Substitutions in a minibinder against a PadR family regulator

The target was a bacterial transcriptional regulator of the PadR family.

Target sequence: MLHGYRSRKDMPEPKGKKARPEQGKRERYMQPSILLGLYPKPSYGYELIQNIQRFGFVEGQAPPGMIYRHLHQLEGDGLVSSEWDTGAGPAKRMYRLTEEGRQMLALWVEYMERQARNLSAFVEQYRSTRAAGSAEPS

Starting binder sequence: GKREEAIAVIEGIPEEERKRYMRILKRLNEEHPDLAALILMNIIRKQGVVIDLSLEQAKEVVRELIRRGY

Computed backbone of the complex, before any changes:
Amino acid sequence: MLHGYRSRKDMPEPKGKKARPEQGKRERYMQPSILLGLYPKPSYGYELIQNIQRFGFVEGQAPPGMIYRHLHQLEGDGLVSSEWDTGAGPAKRMYRLTEEGRQMLALWVEYMERQARNLSAFVEQYRSTRAAGSAEPS
Amino acid sequence: GKREEAIAVIEGIPEEERKRYMRILKRLNEEHPDLAALILMNIIRKQGVVIDLSLEQAKEVVRELIRRGY
């Protein structure tokens, strides 16, 4: 066969696969959702799981194990603390924000505000461009 | 300059506290580099130091701290 495909282009095997698949699309805002869920008051794990589903960032029913894994990580980071509540009934683990957790939540909110402004600016650019192009008085 | 000052501030934090900050920064920098930068700025401010870093400069500082193995 004639065409010697030269080896000059032994480029490294391209990583044709996309970047690592985004693991847990449901997890993207899991940690700020947990922090926000604990912001009004301490909560037991079951209550927290129910409450964070209402924030709209945890689509579907996140597996309880996923939420507890993030609680453990947040506790290791010093952003959440917990204790056993051994009242009259069965022992339950109560979670609460630390002061550092409150500060981290505020930084998450600032970050989210920046993202929201960027999205709004994009939408406004489209609308301004379209209105000018249509020459329609309003 | 400003980036070197920021790095020096982080290097001056007691080791156990710095390790905790770096664990958080490393984890968040993968998916949320702008947030990691905001956290870095907050850490510096907590040390009582004022450095007027842009967001992009703070992102560079986070990457450099990670590269240095902190």

All structures and binding outcomes here were computed rather than measured, and may be mistaken.

With Tyr21→Lys engineered into helix 2 of the binder, the target was predicted to find it a tighter partner. The tyrosine had made no lasting contact, whereas the lysine formed a salt bridge with target Glu100, and binder His32 gained packing against target Tyr29. Either the new charge pair or the removal of the bulky ring could have helped. This variant became the working design.

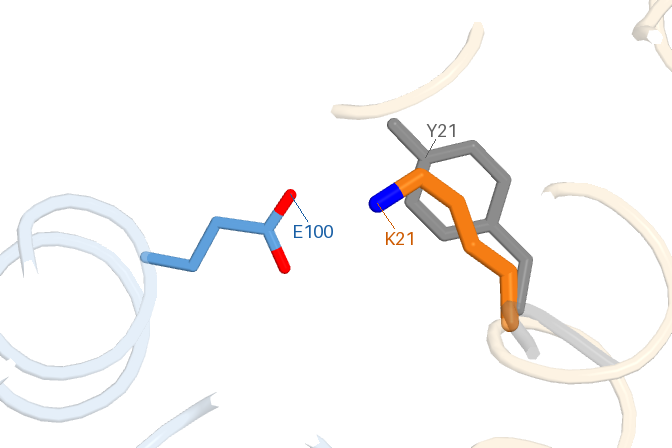
Tyr21→Lys beside target Glu100, with the old side chain in gray, the new one in orange and the target residue in blue. The close-ups each come from a single predicted structure, whose polar contacts are dashed; a bond that most other predictions lack is treated as absent in the text.

Carrying Arg27→Lys/Leu55→Tyr, the binder was predicted to bind far worse than the working design. In helix 2, Lys27 kept the salt bridge to target Asp77 but lost the arginine's packing against target Gln73. In helix 4, Tyr55 lay against target Arg114, which the leucine had only grazed, while binder Leu38 lost that contact. The bridge to target Glu100 also passed from binder Lys21 to Arg20. Neither substitution could be blamed separately.

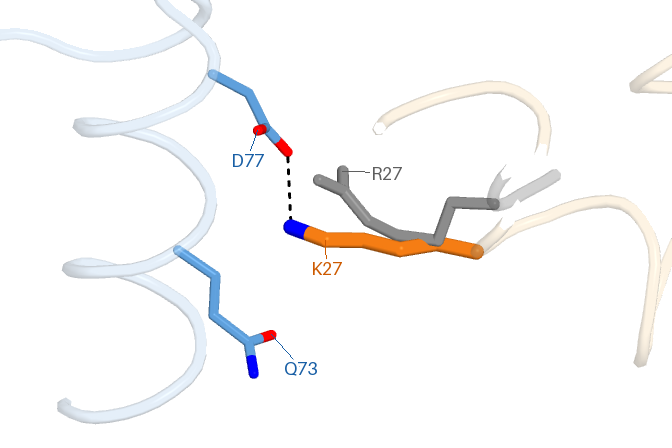
Arg27→Lys with target Gln73 and Asp77.

Relative to the working design, Leu35→Gln/Leu38→Val gave a far poorer predicted binder. These helix 3 leucines had covered a largely hydrophobic patch, Leu35 against target Leu107, Trp108 and Tyr111, and Leu38 against target Glu110, Tyr111 and Arg114. The variant could not be placed reliably, so its contacts were unknown. A polar amide and a shorter branched side chain plausibly made a poor cover for that surface.

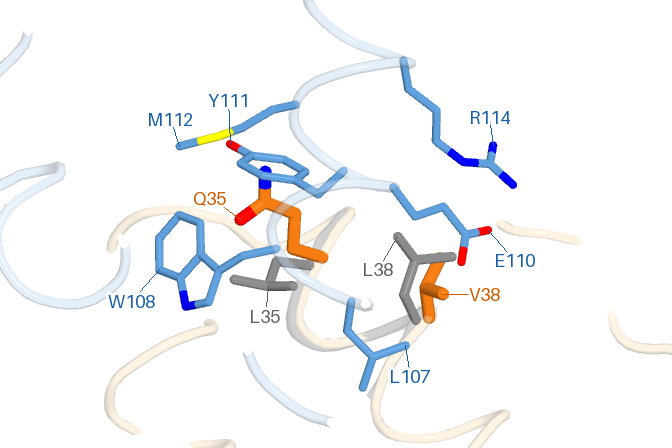
Leu35→Gln/Leu38→Val laid onto the earlier design's pose, with target Leu107, Trp108, Glu110, Tyr111, Met112 and Arg114.

After Met41→Arg, the modelled complex stayed about as stable as before. The methionine in helix 3 had no consistent partner, and the arginine brought a positive charge near target Arg114. Any repulsion seemed to be tolerated, perhaps because both side chains were flexible. The substitution was not kept.

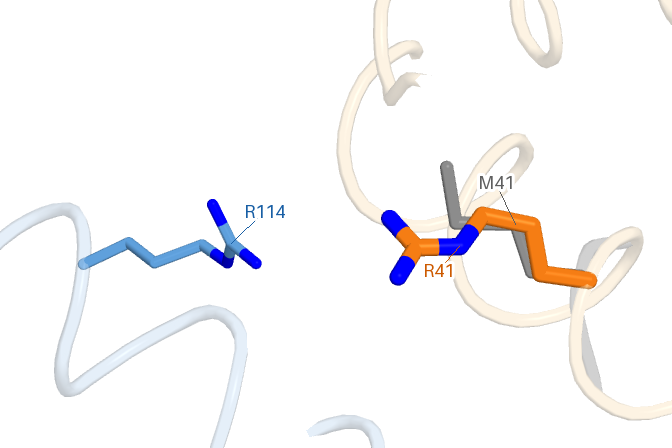
Met41→Arg with target Arg114.

With Leu28→Asn built into helix 2, the target was expected to find the binder an essentially unchanged partner. Both side chains only brushed target Trp108, which suggested that little hydrophobic contact was at stake. Binder Arg20 gained a hydrogen bond to the backbone of target Asp77 and a salt bridge to target Glu100, without evident benefit. The working design stayed as it was.

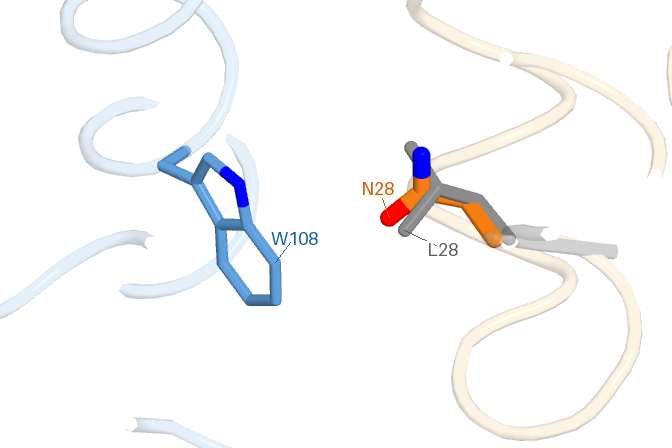
Leu28→Asn with target Trp108.

Carrying Ile51→Leu, the binder was predicted to bind much like the working design. Neither isomer at this loop position engaged the target steadily, consistent with a conservative exchange outside the interface. Binder Arg20 again paired with target Glu100, and the substitution was left out.

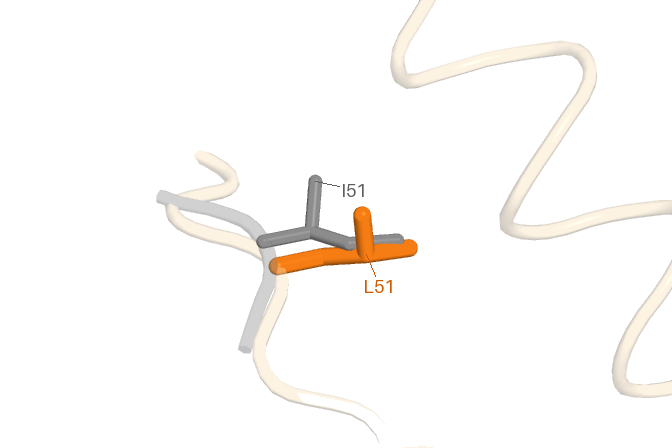
Ile51→Leu, with no target residue near enough to be drawn.

Compared with the working design, His32→Asp/Ile39→Leu made a far poorer binder in the prediction. His32, in the loop before helix 3, had nestled among target Arg28, Tyr29, Trp108 and Tyr111. The aspartate kept the hydrogen bond and packing with Tyr111 and formed a salt bridge with Arg28, but lost the wider packing. At binder position 39, contact shifted from target Met104 to Leu107, which binder Leu35 and Asn42 no longer touched. Loss of the ring, rearrangement along helix 3 or both may have been responsible.

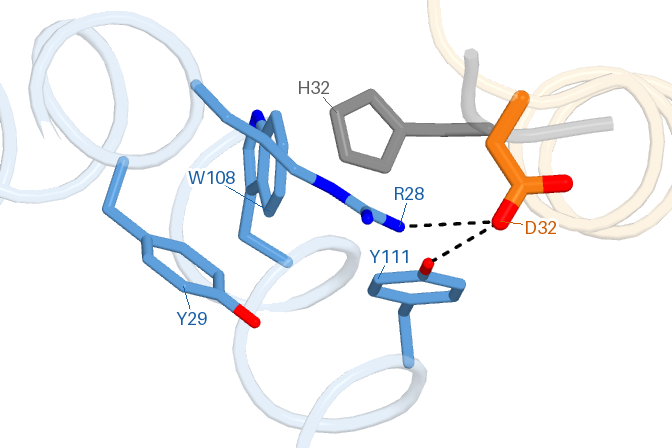
His32→Asp with target Arg28, Tyr29, Trp108 and Tyr111.

Owing to Arg27→His/Leu38→Ala, the complex was predicted to weaken greatly, and no dependable binding arrangement emerged. Histidine, shorter and mostly neutral, was unlikely to reproduce the arginine's salt bridge to target Asp77 and its reach to Gln73. Alanine offered little to replace the leucine against target Glu110, Tyr111 and Arg114. Their shares of the loss remained unknown.

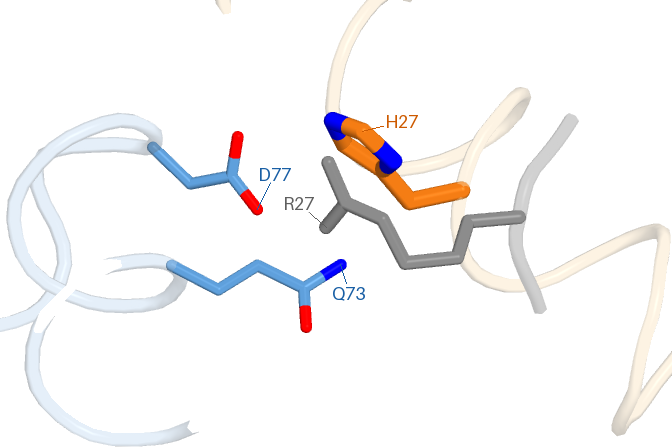
Arg27→His with target Gln73 and Asp77.

With Leu35→Val introduced alone, the target was predicted to find the binder a far looser partner. Valine still met target Trp108 and Tyr111 but no longer reached Leu107. Binder His32 also lost its hydrogen bond and packing with target Tyr111, and binder Arg20 came away from target Asp77. Hydrophobicity alone thus seemed insufficient at position 35, where leucine's length and better fit to a helix probably helped seat the surrounding interface.

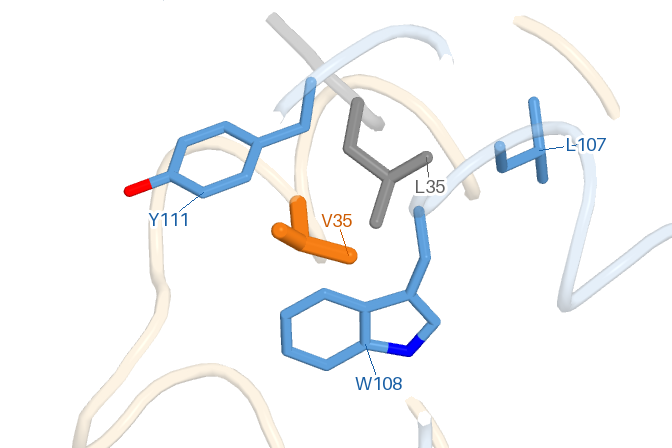
Leu35→Val with target Leu107, Trp108 and Tyr111.

Bearing Asn42→Leu in helix 3, the binder was computed to bind far worse than the working design. Leucine rested against target Leu107 as the asparagine had, while binder Leu38 lost its packing with target Arg114. That modest change did not readily explain so large a loss, but a hydrophobic neighbor was evidently no guarantee that a more hydrophobic side chain would help.

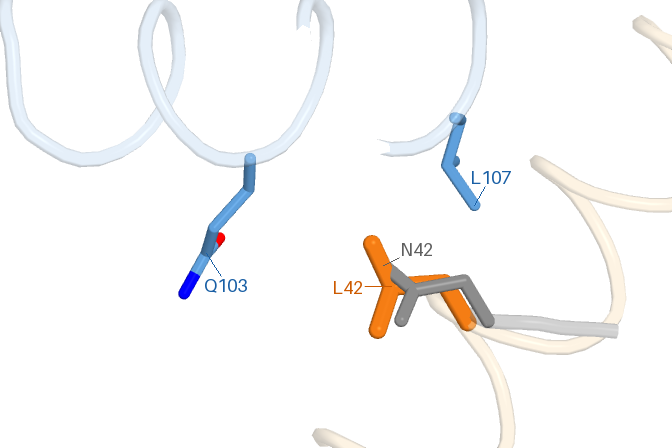
Asn42→Leu with target Gln103 and Leu107.

Relative to the working design, Arg20→Gly/Lys21→Val produced a far poorer predicted binder. In helix 2, Arg20 had leaned on target Asp77 and Lys21 had paired with target Glu100, but the variant's position on the target was too uncertain for contacts to be read. It removed positive charge facing acidic residues, and glycine may also have loosened the helix.

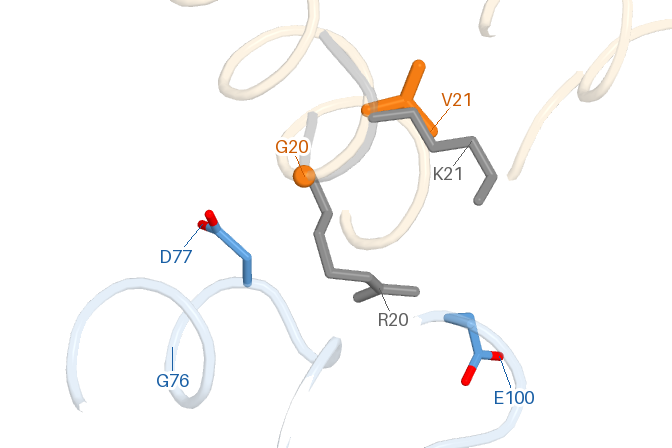
Arg20→Gly/Lys21→Val with target Gly76, Asp77 and Glu100.

Through Arg27→Ser/Leu35→Met, the modelled complex weakened. Serine gave up the arginine's contacts with target Gln73 and Asp77, whereas methionine preserved the leucine's packing against target Leu107, Trp108 and Tyr111. The backbone of binder Glu31 gained a hydrogen bond to target Arg28. The contacts pointed toward position 27 as the cause, although neither substitution was tested alone.

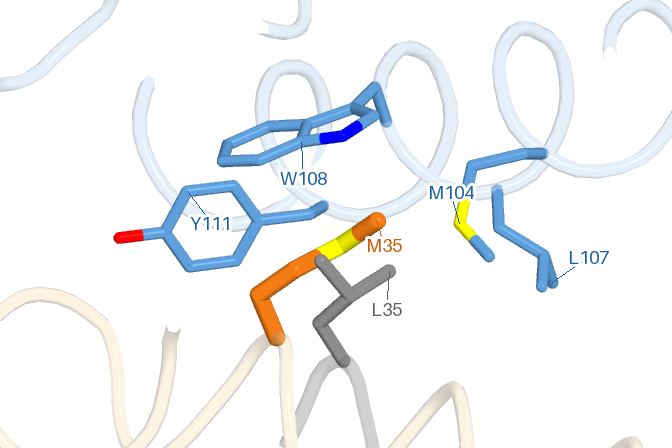
Leu35→Met with target Met104, Leu107, Trp108 and Tyr111.

With Arg20→Ser/Leu35→Val in the binder, the target was expected to find it a much looser partner. No trustworthy placement showed what became of Arg20's contact with target Asp77 or Leu35's with the hydrophobic patch. Leu35→Val had already caused a large predicted loss by itself, so this variant said little about the serine.

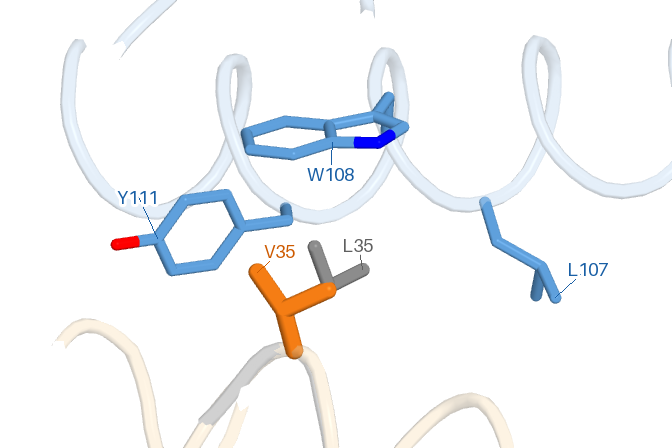
Leu35→Val, with the variant laid onto the earlier design's pose, beside target Leu107, Trp108 and Tyr111.

Carrying Asn42→Gln/Lys46→Glu in helix 3, the binder was predicted to bind worse than the working design. Gln42 kept contact with target Leu107 and extended to Gln103, but Glu46 lost the lysine's hydrogen bond to that glutamine and found no steady partner. The lost bond or the extra bulk at position 42 could have accounted for the decline.

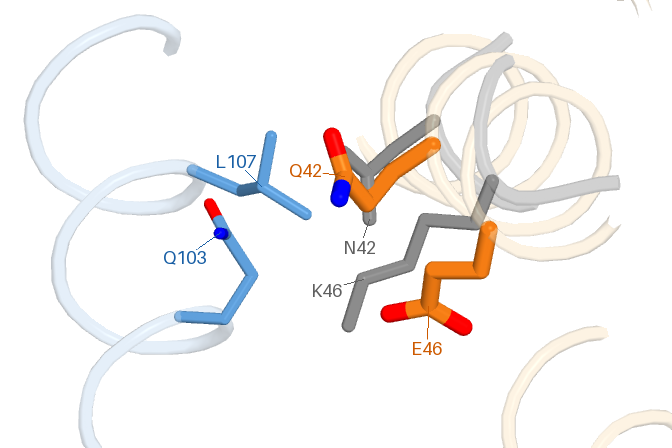
Asn42→Gln/Lys46→Glu with target Gln103 and Leu107.

Against the working design, which still held only Tyr21→Lys, Leu28→Asn/Asn29→Ile made a better predicted binder. In helix 2, position 28 still only skimmed target Trp108, and neither residue at 29 made a lasting contact. Binder Arg20 gained the bridge to target Glu100, but that had also appeared in neutral and poorer variants, so the contacts did not explain the gain. Since Leu28→Asn alone had been neutral, Ile29 seemed to matter, by itself or together with Asn28. Both were carried forward.

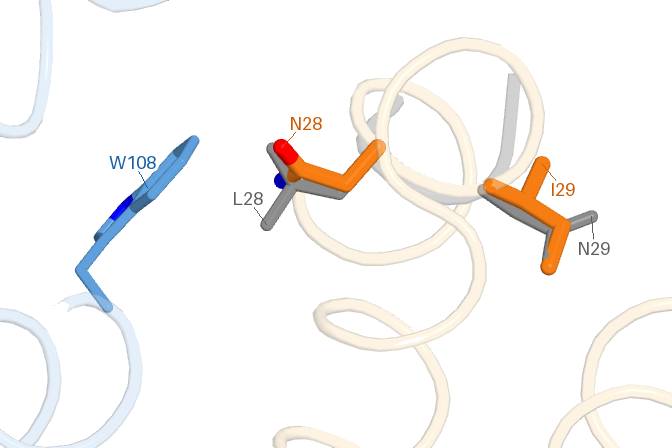
Leu28→Asn/Asn29→Ile with target Trp108.

Owing to His32→Phe, the complex was predicted to strengthen over the new working design. Phenylalanine kept the loop's packing against target Arg28, Tyr29, Trp108 and Tyr111 while giving up the histidine's hydrogen bonds to Tyr111 and the Arg28 backbone. Binder Glu31 gained a salt bridge to target Arg28, and binder Glu17 came near the like charge of target Glu100. This aromatic pocket apparently suited a larger, nonpolar ring better than a hydrogen bonding one. Phe32 joined the working design.

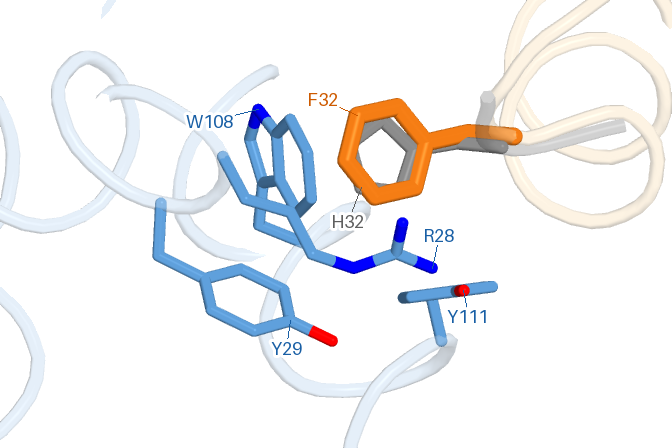
His32→Phe with target Arg28, Tyr29, Trp108 and Tyr111.

With Lys21→Val engineered into that design, the target was predicted to find it a roughly unchanged partner. Valine made no steady contact, so the salt bridge to target Glu100 disappeared, but so did the unfavorable approach of binder Glu17 to that residue. Binder Arg20 gained a hydrogen bond to the backbone of target Asp77, and binder Lys46 lost its packing with target Gln103. The lysine's bridge therefore looked dispensable, and the earlier gain at this position may have owed more to removing tyrosine. Lys21 was retained.

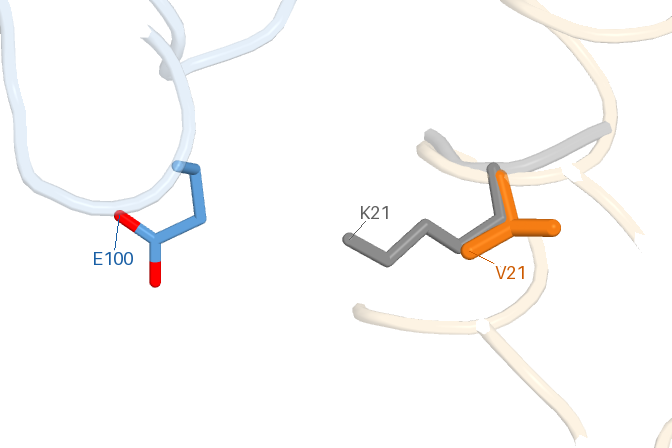
Lys21→Val with target Glu100.

The best design overall carried Tyr21→Lys/Leu28→Asn/Asn29→Ile/His32→Phe. It was predicted to bind far better than the starting binder, with a confidently modelled interface.

Final binder sequence: GKREEAIAVIEGIPEEERKRKMRILKRNIEEFPDLAALILMNIIRKQGVVIDLSLEQAKEVVRELIRRGY

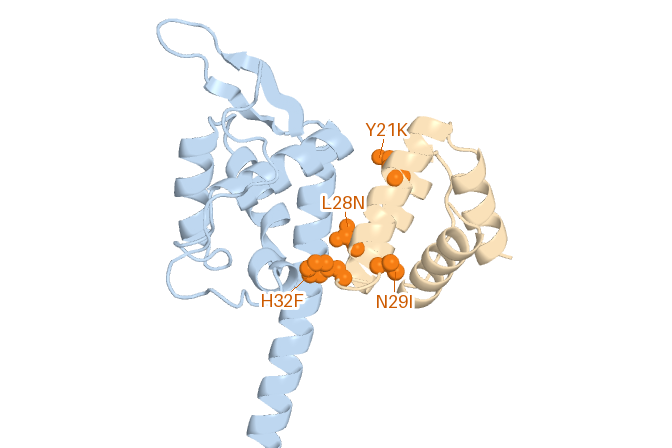
The whole final complex, with the target in pale blue, the binder in pale orange and the side chains that differ from the start as orange spheres.

Taken together, the predictions favored a binder that covered the target's helical surface from Met104 to Arg114 with well-fitted, mostly nonpolar side chains. The clearest preferences were phenylalanine at binder position 32, among target Arg28, Tyr29, Trp108 and Tyr111, and leucine at binder position 35, long enough to reach target Leu107. Binder Leu38 and Ile39 completed that face, though they were only ever changed alongside other residues. On helix 2, the predictions favored keeping binder Arg20 and Arg27 facing target Asp77, again on evidence from paired substitutions, with the untested Arg23 bridging to the same aspartate. Farther along helix 3, they favored keeping binder Asn42 and Lys46 beside target Leu107 and Gln103.

Binder positions 28, 41 and 51 tolerated the substitutions tried, position 21 accepted lysine or valine, and Ile29 with Asn28 helped without a clear contact to explain it. The predictions argued against shortening Leu35 or putting leucine at 42, and, less directly, against shrinking Leu38, removing the ring at 32 or replacing the arginines that faced target Asp77.